HypC is a bacterial protein that helps assemble hydrogenases.

Target sequence: MCLAVPMKVIEINGSLGMGEVGGVKREINLMLLSDIKIGEYVIVHAGSAIQKLDEAEAEKTLSLLREMVEKTNYFPSELLCMNYQ

The site on the target combined its N-terminal residues M1 to A4, a nonpolar patch at M31 and L32, the strands and turn from I43 to Q51, and residues around R26 and C81. The binder was a nanobody, numbered here sequentially rather than by an antibody scheme.

Starting nanobody: EVQLVESGGGLVQPGGSLRLSCAASGVTFSNSVMGWFRQAPGKGREFVATHFLGILLTRTNYADSVKGRFTISRDNAGNSVYLQMNSLRAEDTAVYYCLFLTPSPEDPWNSIQYWGQGTQVTVSS

Predicted structure:
Amino acid sequence: MCLAVPMKVIEINGSLGMGEVGGVKREINLMLLSDIKIGEYVIVHAGSAIQKLDEAEAEKTLSLLREMVEKTNYFPSELLCMNYQ
Amino acid sequence: EVQLVESGGGLVQPGGSLRLSCAASGVTFSNSVMGWFRQAPGKGREFVATHFLGILLTRTNYADSVKGRFTISRDNAGNSVYLQMNSLRAEDTAVYYCLFLTPSPEDPWNSIQYWGQGTQVTVSS
């Protein structure tokens, strides 16, 4: 089951873009956002960016995700997008 | 199978209010996005509002053109989403489409998108 995950937007091509988190790069759909720019942070669910985050919110959310990984023994790739169950 | 049933469209005067509803069936209500797009005559489909019901967080998002006038909400017991539209303007005239977006079972990074048939909103004196 994939969690919504903060990513940095590193490329934009129309309604599609590329997001990055922890060295992992993935194509993301930007159709649910307006006025997004390279370098900004978004929260991503099911490959779609659903909301823009400021840098402080992105860091806070990543910190919570790291804490959850440590406590649950899930690997980051499992939490980001392994399966929908 | 996911089915979306929209209602609440109609004719209203400028400054008036309408409440749109969209009921989704055949789904779980967690870990999904529901929302609204609209399409005015001769224009492309435009993002209006979304409600994300996630495992760790819940989020709403609005297009700048509707912030402060429209409110999206979601029913805990079912997969229904509502759009309260206040202070309506002529430029809000459009067909409003319900969206349900959920992770694909085959690759959860890809989404499956379901769209309603649309409900007409007309703002005219």

At the outset, binder F52 in CDR2 lay against target A4, H45 and I50, while W109 in CDR3 sat among target V5, M7, R26, V44 and G47. Framework residues F37, F47 and W115 covered the nonpolar patch. All structures and outcomes were computed predictions, and binding was never measured. Every swap was made in the nanobody, and each round was built on the running best and compared with it.

## Round 1

T28→L, in CDR1, was predicted to be harmless but to offer no gain. Neither threonine nor leucine kept steady contact with the target, so the added nonpolar surface apparently had no partner. The starting design remained the running best.

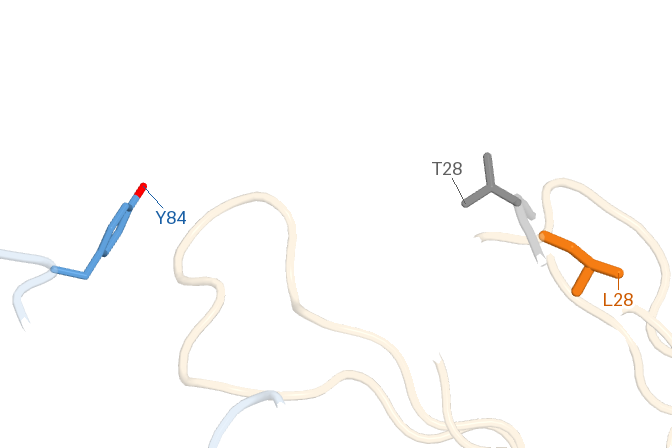
T28→L is shown near target Y84, with the old side chain gray, the new one orange and the target residue blue. Only one of the repeated predictions is pictured each time, with dashes for its possible hydrogen bonds; some don't hold up in repeat predictions, and the text doesn't count them.

## Round 2

The CDR2 swap I55→L was expected to leave affinity about the same. Isoleucine touched target M1 and L3, whereas its isomer leucine reached only M1. This contact seemed tolerant of a change in branching, and I55 stayed.

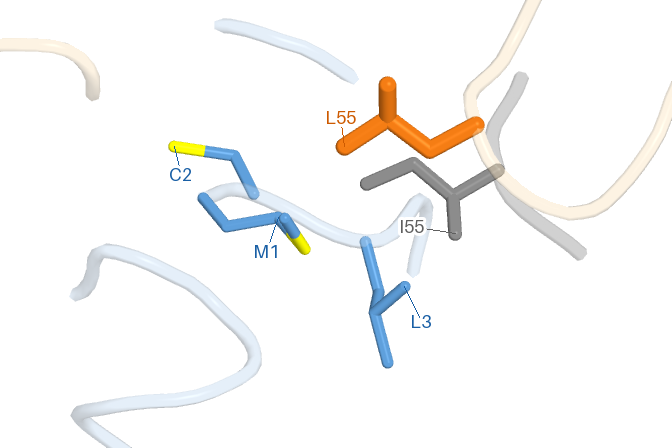
I55→L is shown beside target M1, C2 and L3.

## Round 3

Together, T28→S/F52→I were predicted to destabilize the complex severely. The nanobody could no longer be placed reliably, and the pair was dropped. T28 had no steady partner, so the likelier cause was loss of the F52 ring, whose flat face had met target A4, H45 and I50.

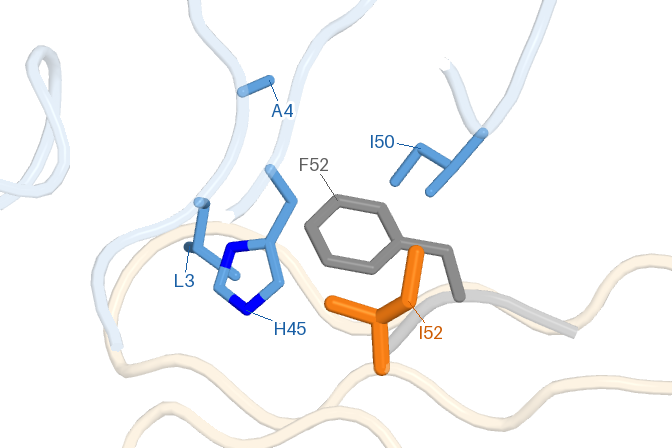
F52→I is shown among target L3, A4, H45 and I50.

## Round 4

On its own, F52→R was predicted to weaken binding greatly. No dependable bound structure emerged, and phenylalanine was retained. A flexible, charged arginine was probably a poor substitute for a ring resting against the nonpolar A4 and I50 of the target.

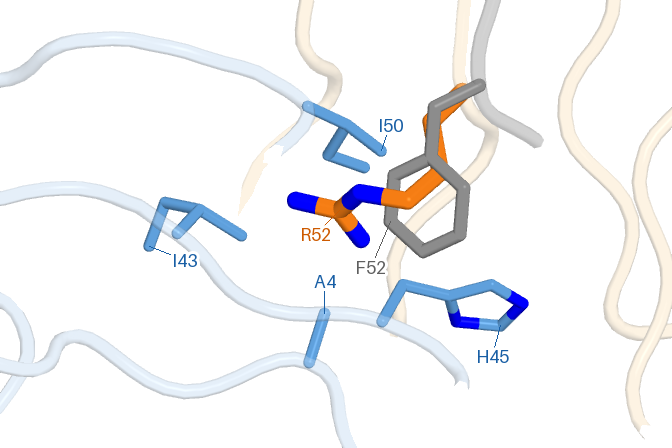
F52→R is shown with target A4, I43, H45 and I50.

## Round 5

F52→Y/P108→R was expected to enhance affinity and became the running best. Tyrosine preserved the ring contacts with target A4, H45 and I50. In CDR3, arginine kept proline's contacts with target C2 and C81 and added a hydrogen bond to the backbone of target M1.

Elsewhere, binder L101 settled against target L32, and binder W109 against target A46. The retained ring and new hydrogen bond offered a plausible explanation, but neither swap could be credited alone.

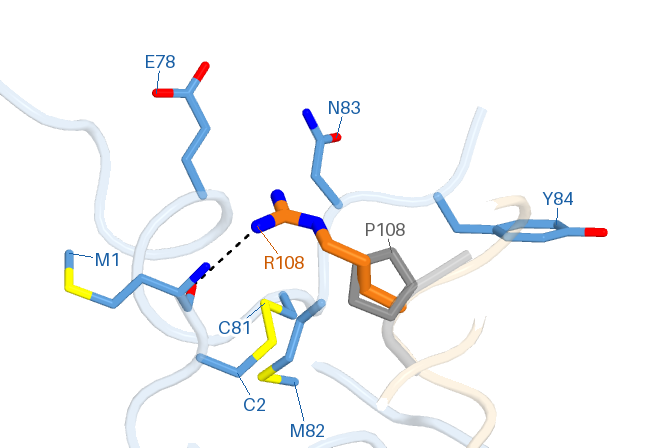
P108→R is shown with target residues including M1, C2, E78 and C81.

## Round 6

The CDR3 pair P103→L/S111→N was predicted to be very harmful and was discarded. P103 had rested on target C2, H45 and A46, and S111 had hydrogen-bonded to the backbone of that same alanine. The variant gave no trustworthy complex. Larger side chains may have crowded the target's turn, or losing proline may have loosened the binder's loop.

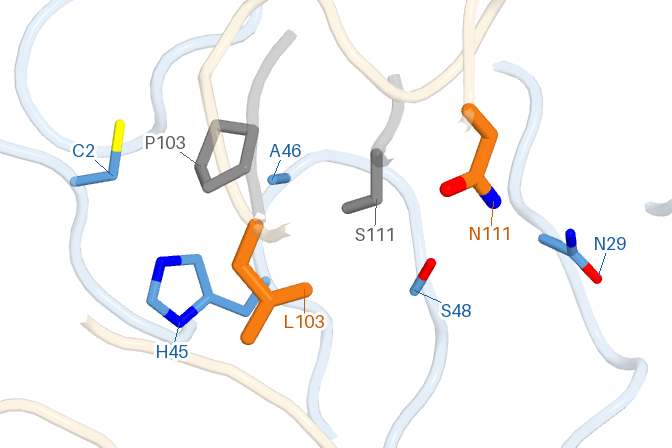
P103→L/S111→N is shown with target C2, N29, H45, A46 and S48.

## Round 7

With Y52→K/Q113→D, affinity was expected to fall sharply. Charged groups replaced both the ring against target A4, H45 and I50 and the CDR3 glutamine against target M31, and the binding geometry became uncertain. Burying charge on either surface was probably costly. Neither swap was kept.

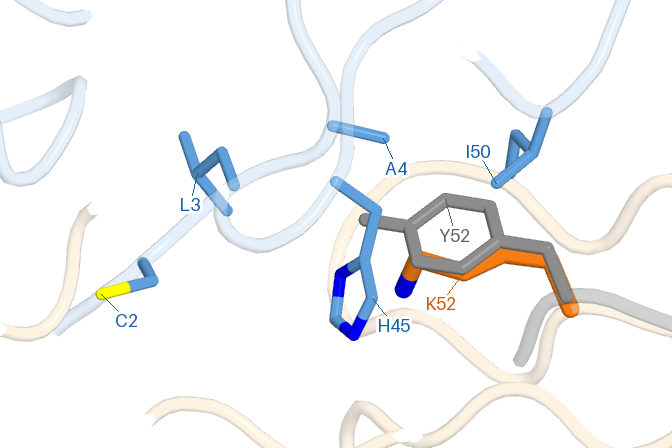
Y52→K is shown among target C2, L3, A4, H45 and I50.

## Round 8

L101→Y/D107→S, both in CDR3, was predicted to destabilize the complex greatly and was set aside. L101 had lain against target L32, while D107 only grazed target R26 and Y84. Tyrosine may have been too bulky for the leucine's space, but there was no reliable structure in which to check this.

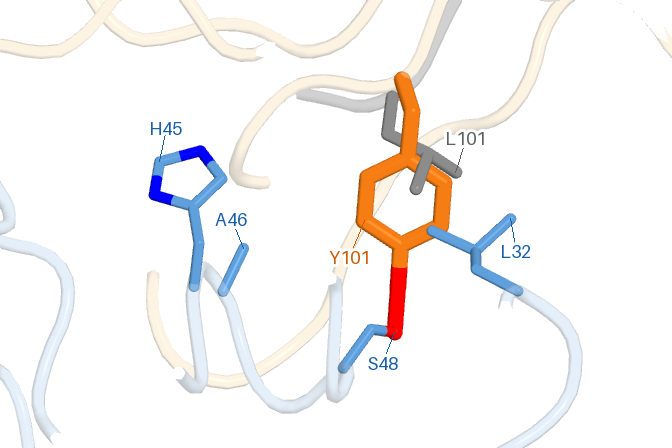
L101→Y is shown with target L32, H45, A46 and S48.

## Round 9

Binding was predicted to weaken greatly with L56→R/L99→Y. In CDR2, L56 had made nonpolar contacts with target L3 and M68, whereas arginine found no steady partner. In CDR3, Y99 pressed on target L32, which L99 had only brushed, but binder L101 lost its own contact there and binder W109 lost target A46. The new packing apparently could not offset these losses, and both leucines stayed.

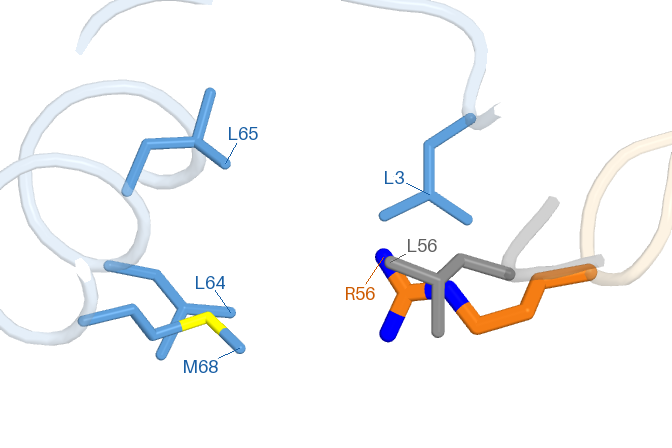
L56→R is shown near target L3, L64, L65 and M68.

## Round 10

L57→I/R108→Y was expected to reduce affinity and was not carried forward. Either residue at CDR2 position 57 touched target I43. Y108 kept the contacts with target C2 and C81 and added target Y84, but lacked arginine's hydrogen bond to the target M1 backbone. Binder N61 and W109 also lost some packing. The local changes pointed toward position 108, without isolating it.

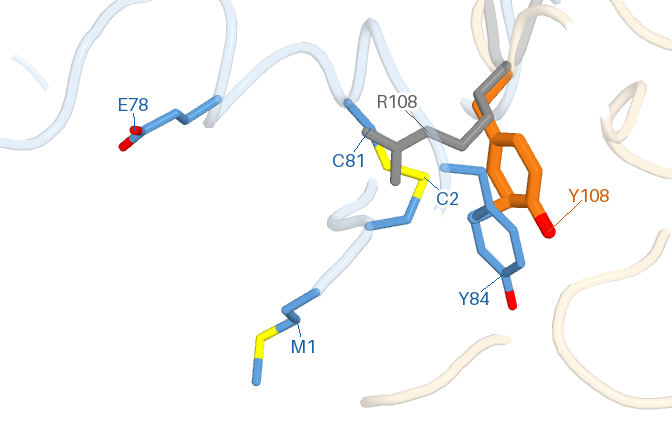
R108→Y is shown with target M1, C2, E78, C81 and Y84.

## Round 11

T50→V/L101→M was predicted to strengthen binding, and both swaps entered the running best. In CDR2, valine kept threonine's contact with target L32 while replacing a hydroxyl with a methyl, plausibly a better match for a leucine. M101 only skimmed target M31, L32 and S48, where L101 had leaned on L32.

Framework N61 also gained a hydrogen bond to the backbone of target I50. The share owed to each swap remained unknown.

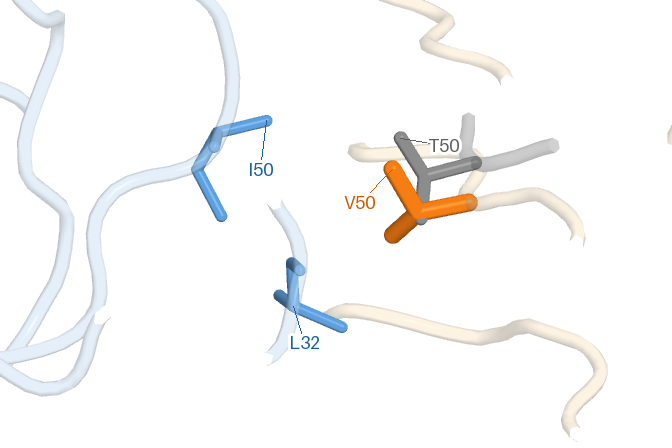
T50→V is shown beside target L32 and I50.

## Round 12

Y52→I/W109→S was predicted to be highly harmful. Besides removing the ring at 52, it removed a tryptophan that lay among target M7, R26, I28, V44, A46, G47, C81 and M82 and hydrogen-bonded to the target E27 backbone. Serine could hardly have filled that space, though either loss might explain why no convincing complex formed. Both aromatic residues were retained.

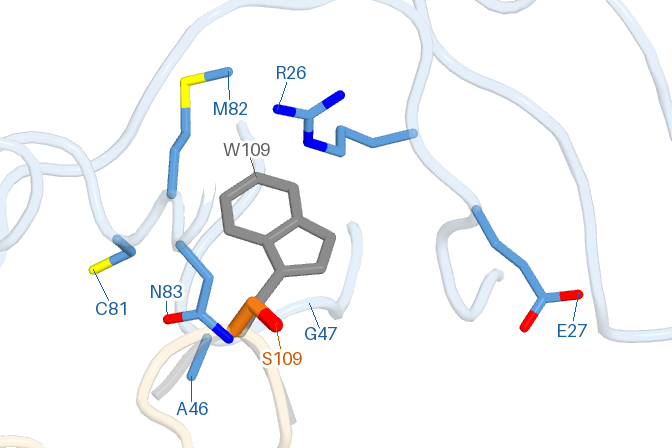
W109→S is shown with target residues including R26, E27, G47 and M82.

## Round 13

R108→Y, this time alone, was predicted to weaken binding. Tyrosine again touched target C2 and C81 but made no hydrogen bond to the target M1 backbone, and binder N31 lost its hydrogen bond to target H45. Arginine stayed, its advantage probably lying in a long reach and a tip rich in hydrogen-bond donors.

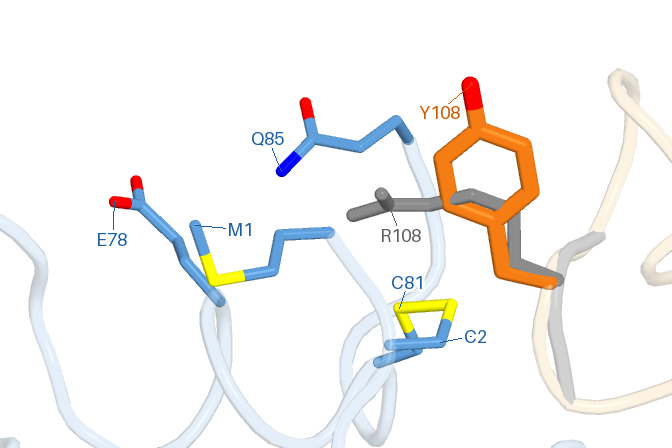
R108→Y is shown with target M1, C2, E78, C81 and Q85.

## Round 14

Y52→S/N110→M was expected to reduce affinity drastically and was rejected. The bound arrangement became too uncertain to interpret. Since N110 in CDR3 had made only glancing contact with target A46, the simpler explanation was that a small serine left the target's A4, H45 and I50 uncovered.

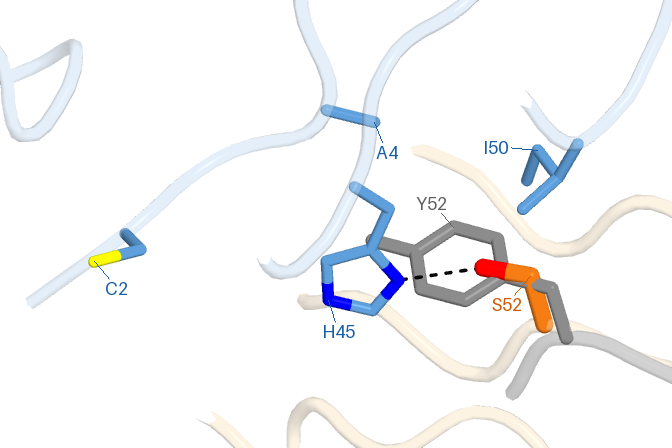
Y52→S is shown among target C2, A4, H45 and I50.

## Round 15

L53→S was predicted to leave the stability of the complex essentially unchanged. Although it neighbored Y52 in CDR2, position 53 made no lasting target contact with either side chain, which probably explained its tolerance. The running best kept leucine.

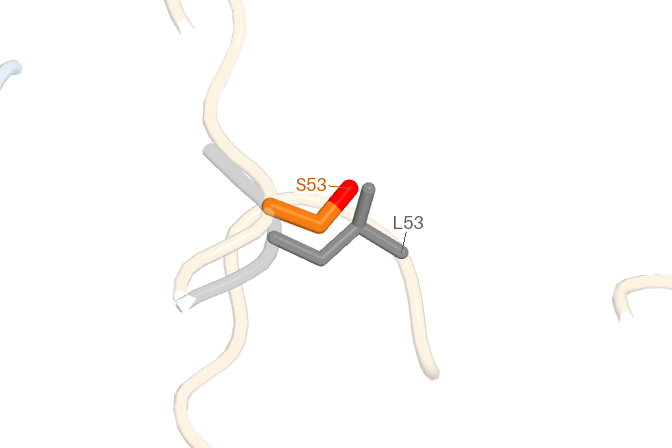
L53→S is shown with no target residue close enough to draw.

## Round 16

The pair Y52→K/D107→T was predicted to destabilize the complex severely and was dropped. Once more, a design with lysine at 52 had no well-defined position on the target. D107 had only brushed target R26, so losing the ring seemed the main cause, although an effect of threonine on CDR3 shape could not be excluded.

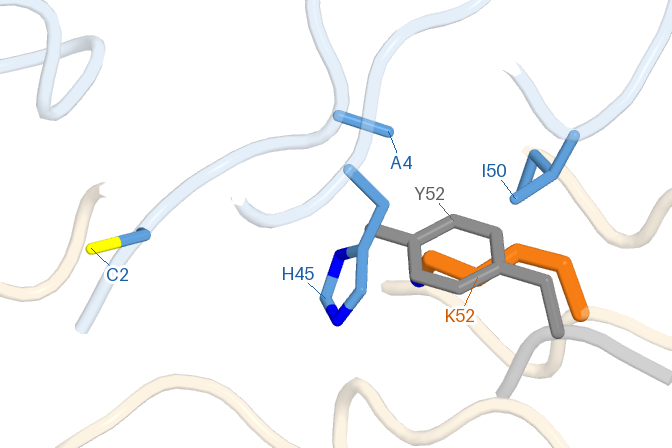
Y52→K is shown with target C2, A4, H45 and I50.

## Round 17

The single swap L57→N was predicted to stabilize the complex and joined the running best. By this stage leucine only grazed target T61, and asparagine made no steady contact at all. Nearby, however, binder R59 gained packing against target I43 and a salt bridge with target E57. The benefit therefore seemed indirect, perhaps because the smaller polar residue let the arginine settle differently.

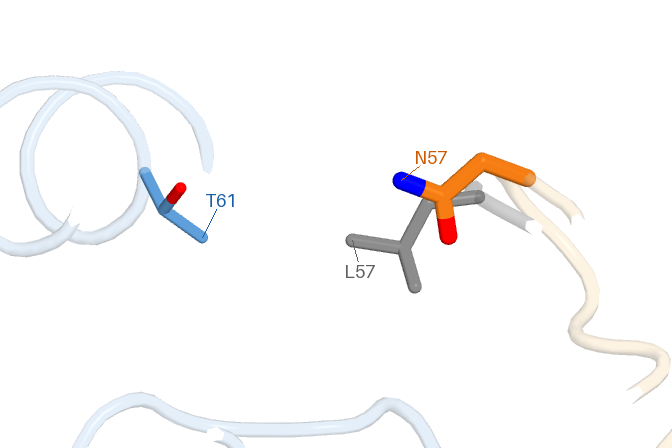
L57→N is shown near target T61.

## Round 18

Y52→F/R59→M was predicted to be harmful and was not adopted. Phenylalanine kept the ring contacts but lost the hydrogen bond that Y52 by then made to target H45. Methionine touched target I43 and Q51, but replaced neither arginine's hydrogen bond to that glutamine nor its salt bridge with target E57.

Binder N31 and P103 gained packing on target H45, while binder V33 lost contact with target I50. The missing polar interactions probably outweighed the gains, though the two swaps were not separated.

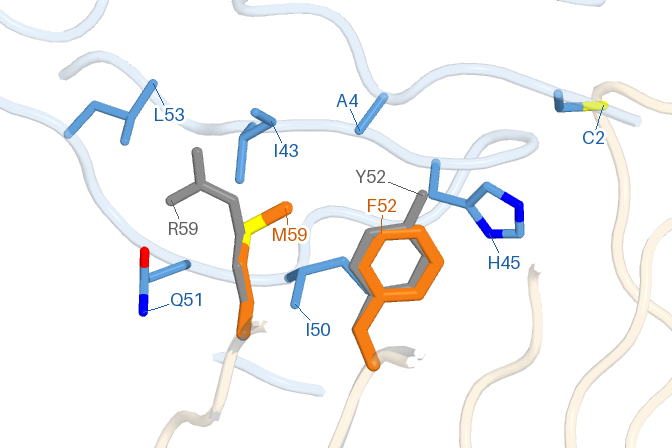
Y52→F/R59→M is shown with target residues including I43, H45, I50 and Q51.

## The design and its target

The overall best design came from round 17 and carried T50→V/F52→Y/L57→N/L101→M/P108→R. It was predicted to bind much more strongly than the starting nanobody, and its interface was modelled with confidence.

Final nanobody: EVQLVESGGGLVQPGGSLRLSCAASGVTFSNSVMGWFRQAPGKGREFVAVHYLGILNTRTNYADSVKGRFTISRDNAGNSVYLQMNSLRAEDTAVYYCLFMTPSPEDRWNSIQYWGQGTQVTVSS

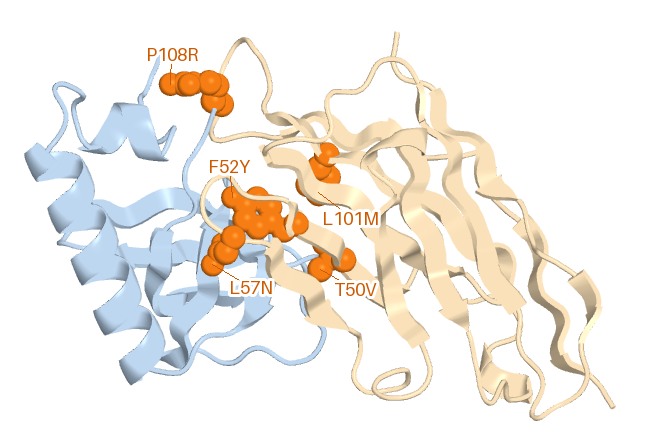
The final complex is shown with the target pale blue, the binder pale orange and the side chains changed from the start as orange spheres.

Most consistently, the predictions favored an aromatic ring at binder position 52 against target A4, H45 and I50, with tyrosine also able to hydrogen-bond to the histidine. The favored designs kept nonpolar cover on two patches: binder F37, F47, V50 and W115 over target M31 and L32, and binder I55 and L56 over target M1, L3 and M68. In CDR3 they kept the large W109 near target M7 and V44, and the compact P103 and S111 beside target A46, although these were changed only in paired swaps.

Around this core, the predictions favored polar side chains with long reach. Binder R59 engaged target Q51 and E57, apparently helped by asparagine at binder position 57. Arginine was preferred to tyrosine at 108, though its hydrogen bond to target M1 did not persist in the final model.

The predictions argued against nonaromatic residues at 52 and, less directly, against charge at 56 or 113, a bulky ring at 99 or 101, and a small residue at 109. The single swaps at binder positions 28 and 53, which had no steady target contact, made little predicted difference.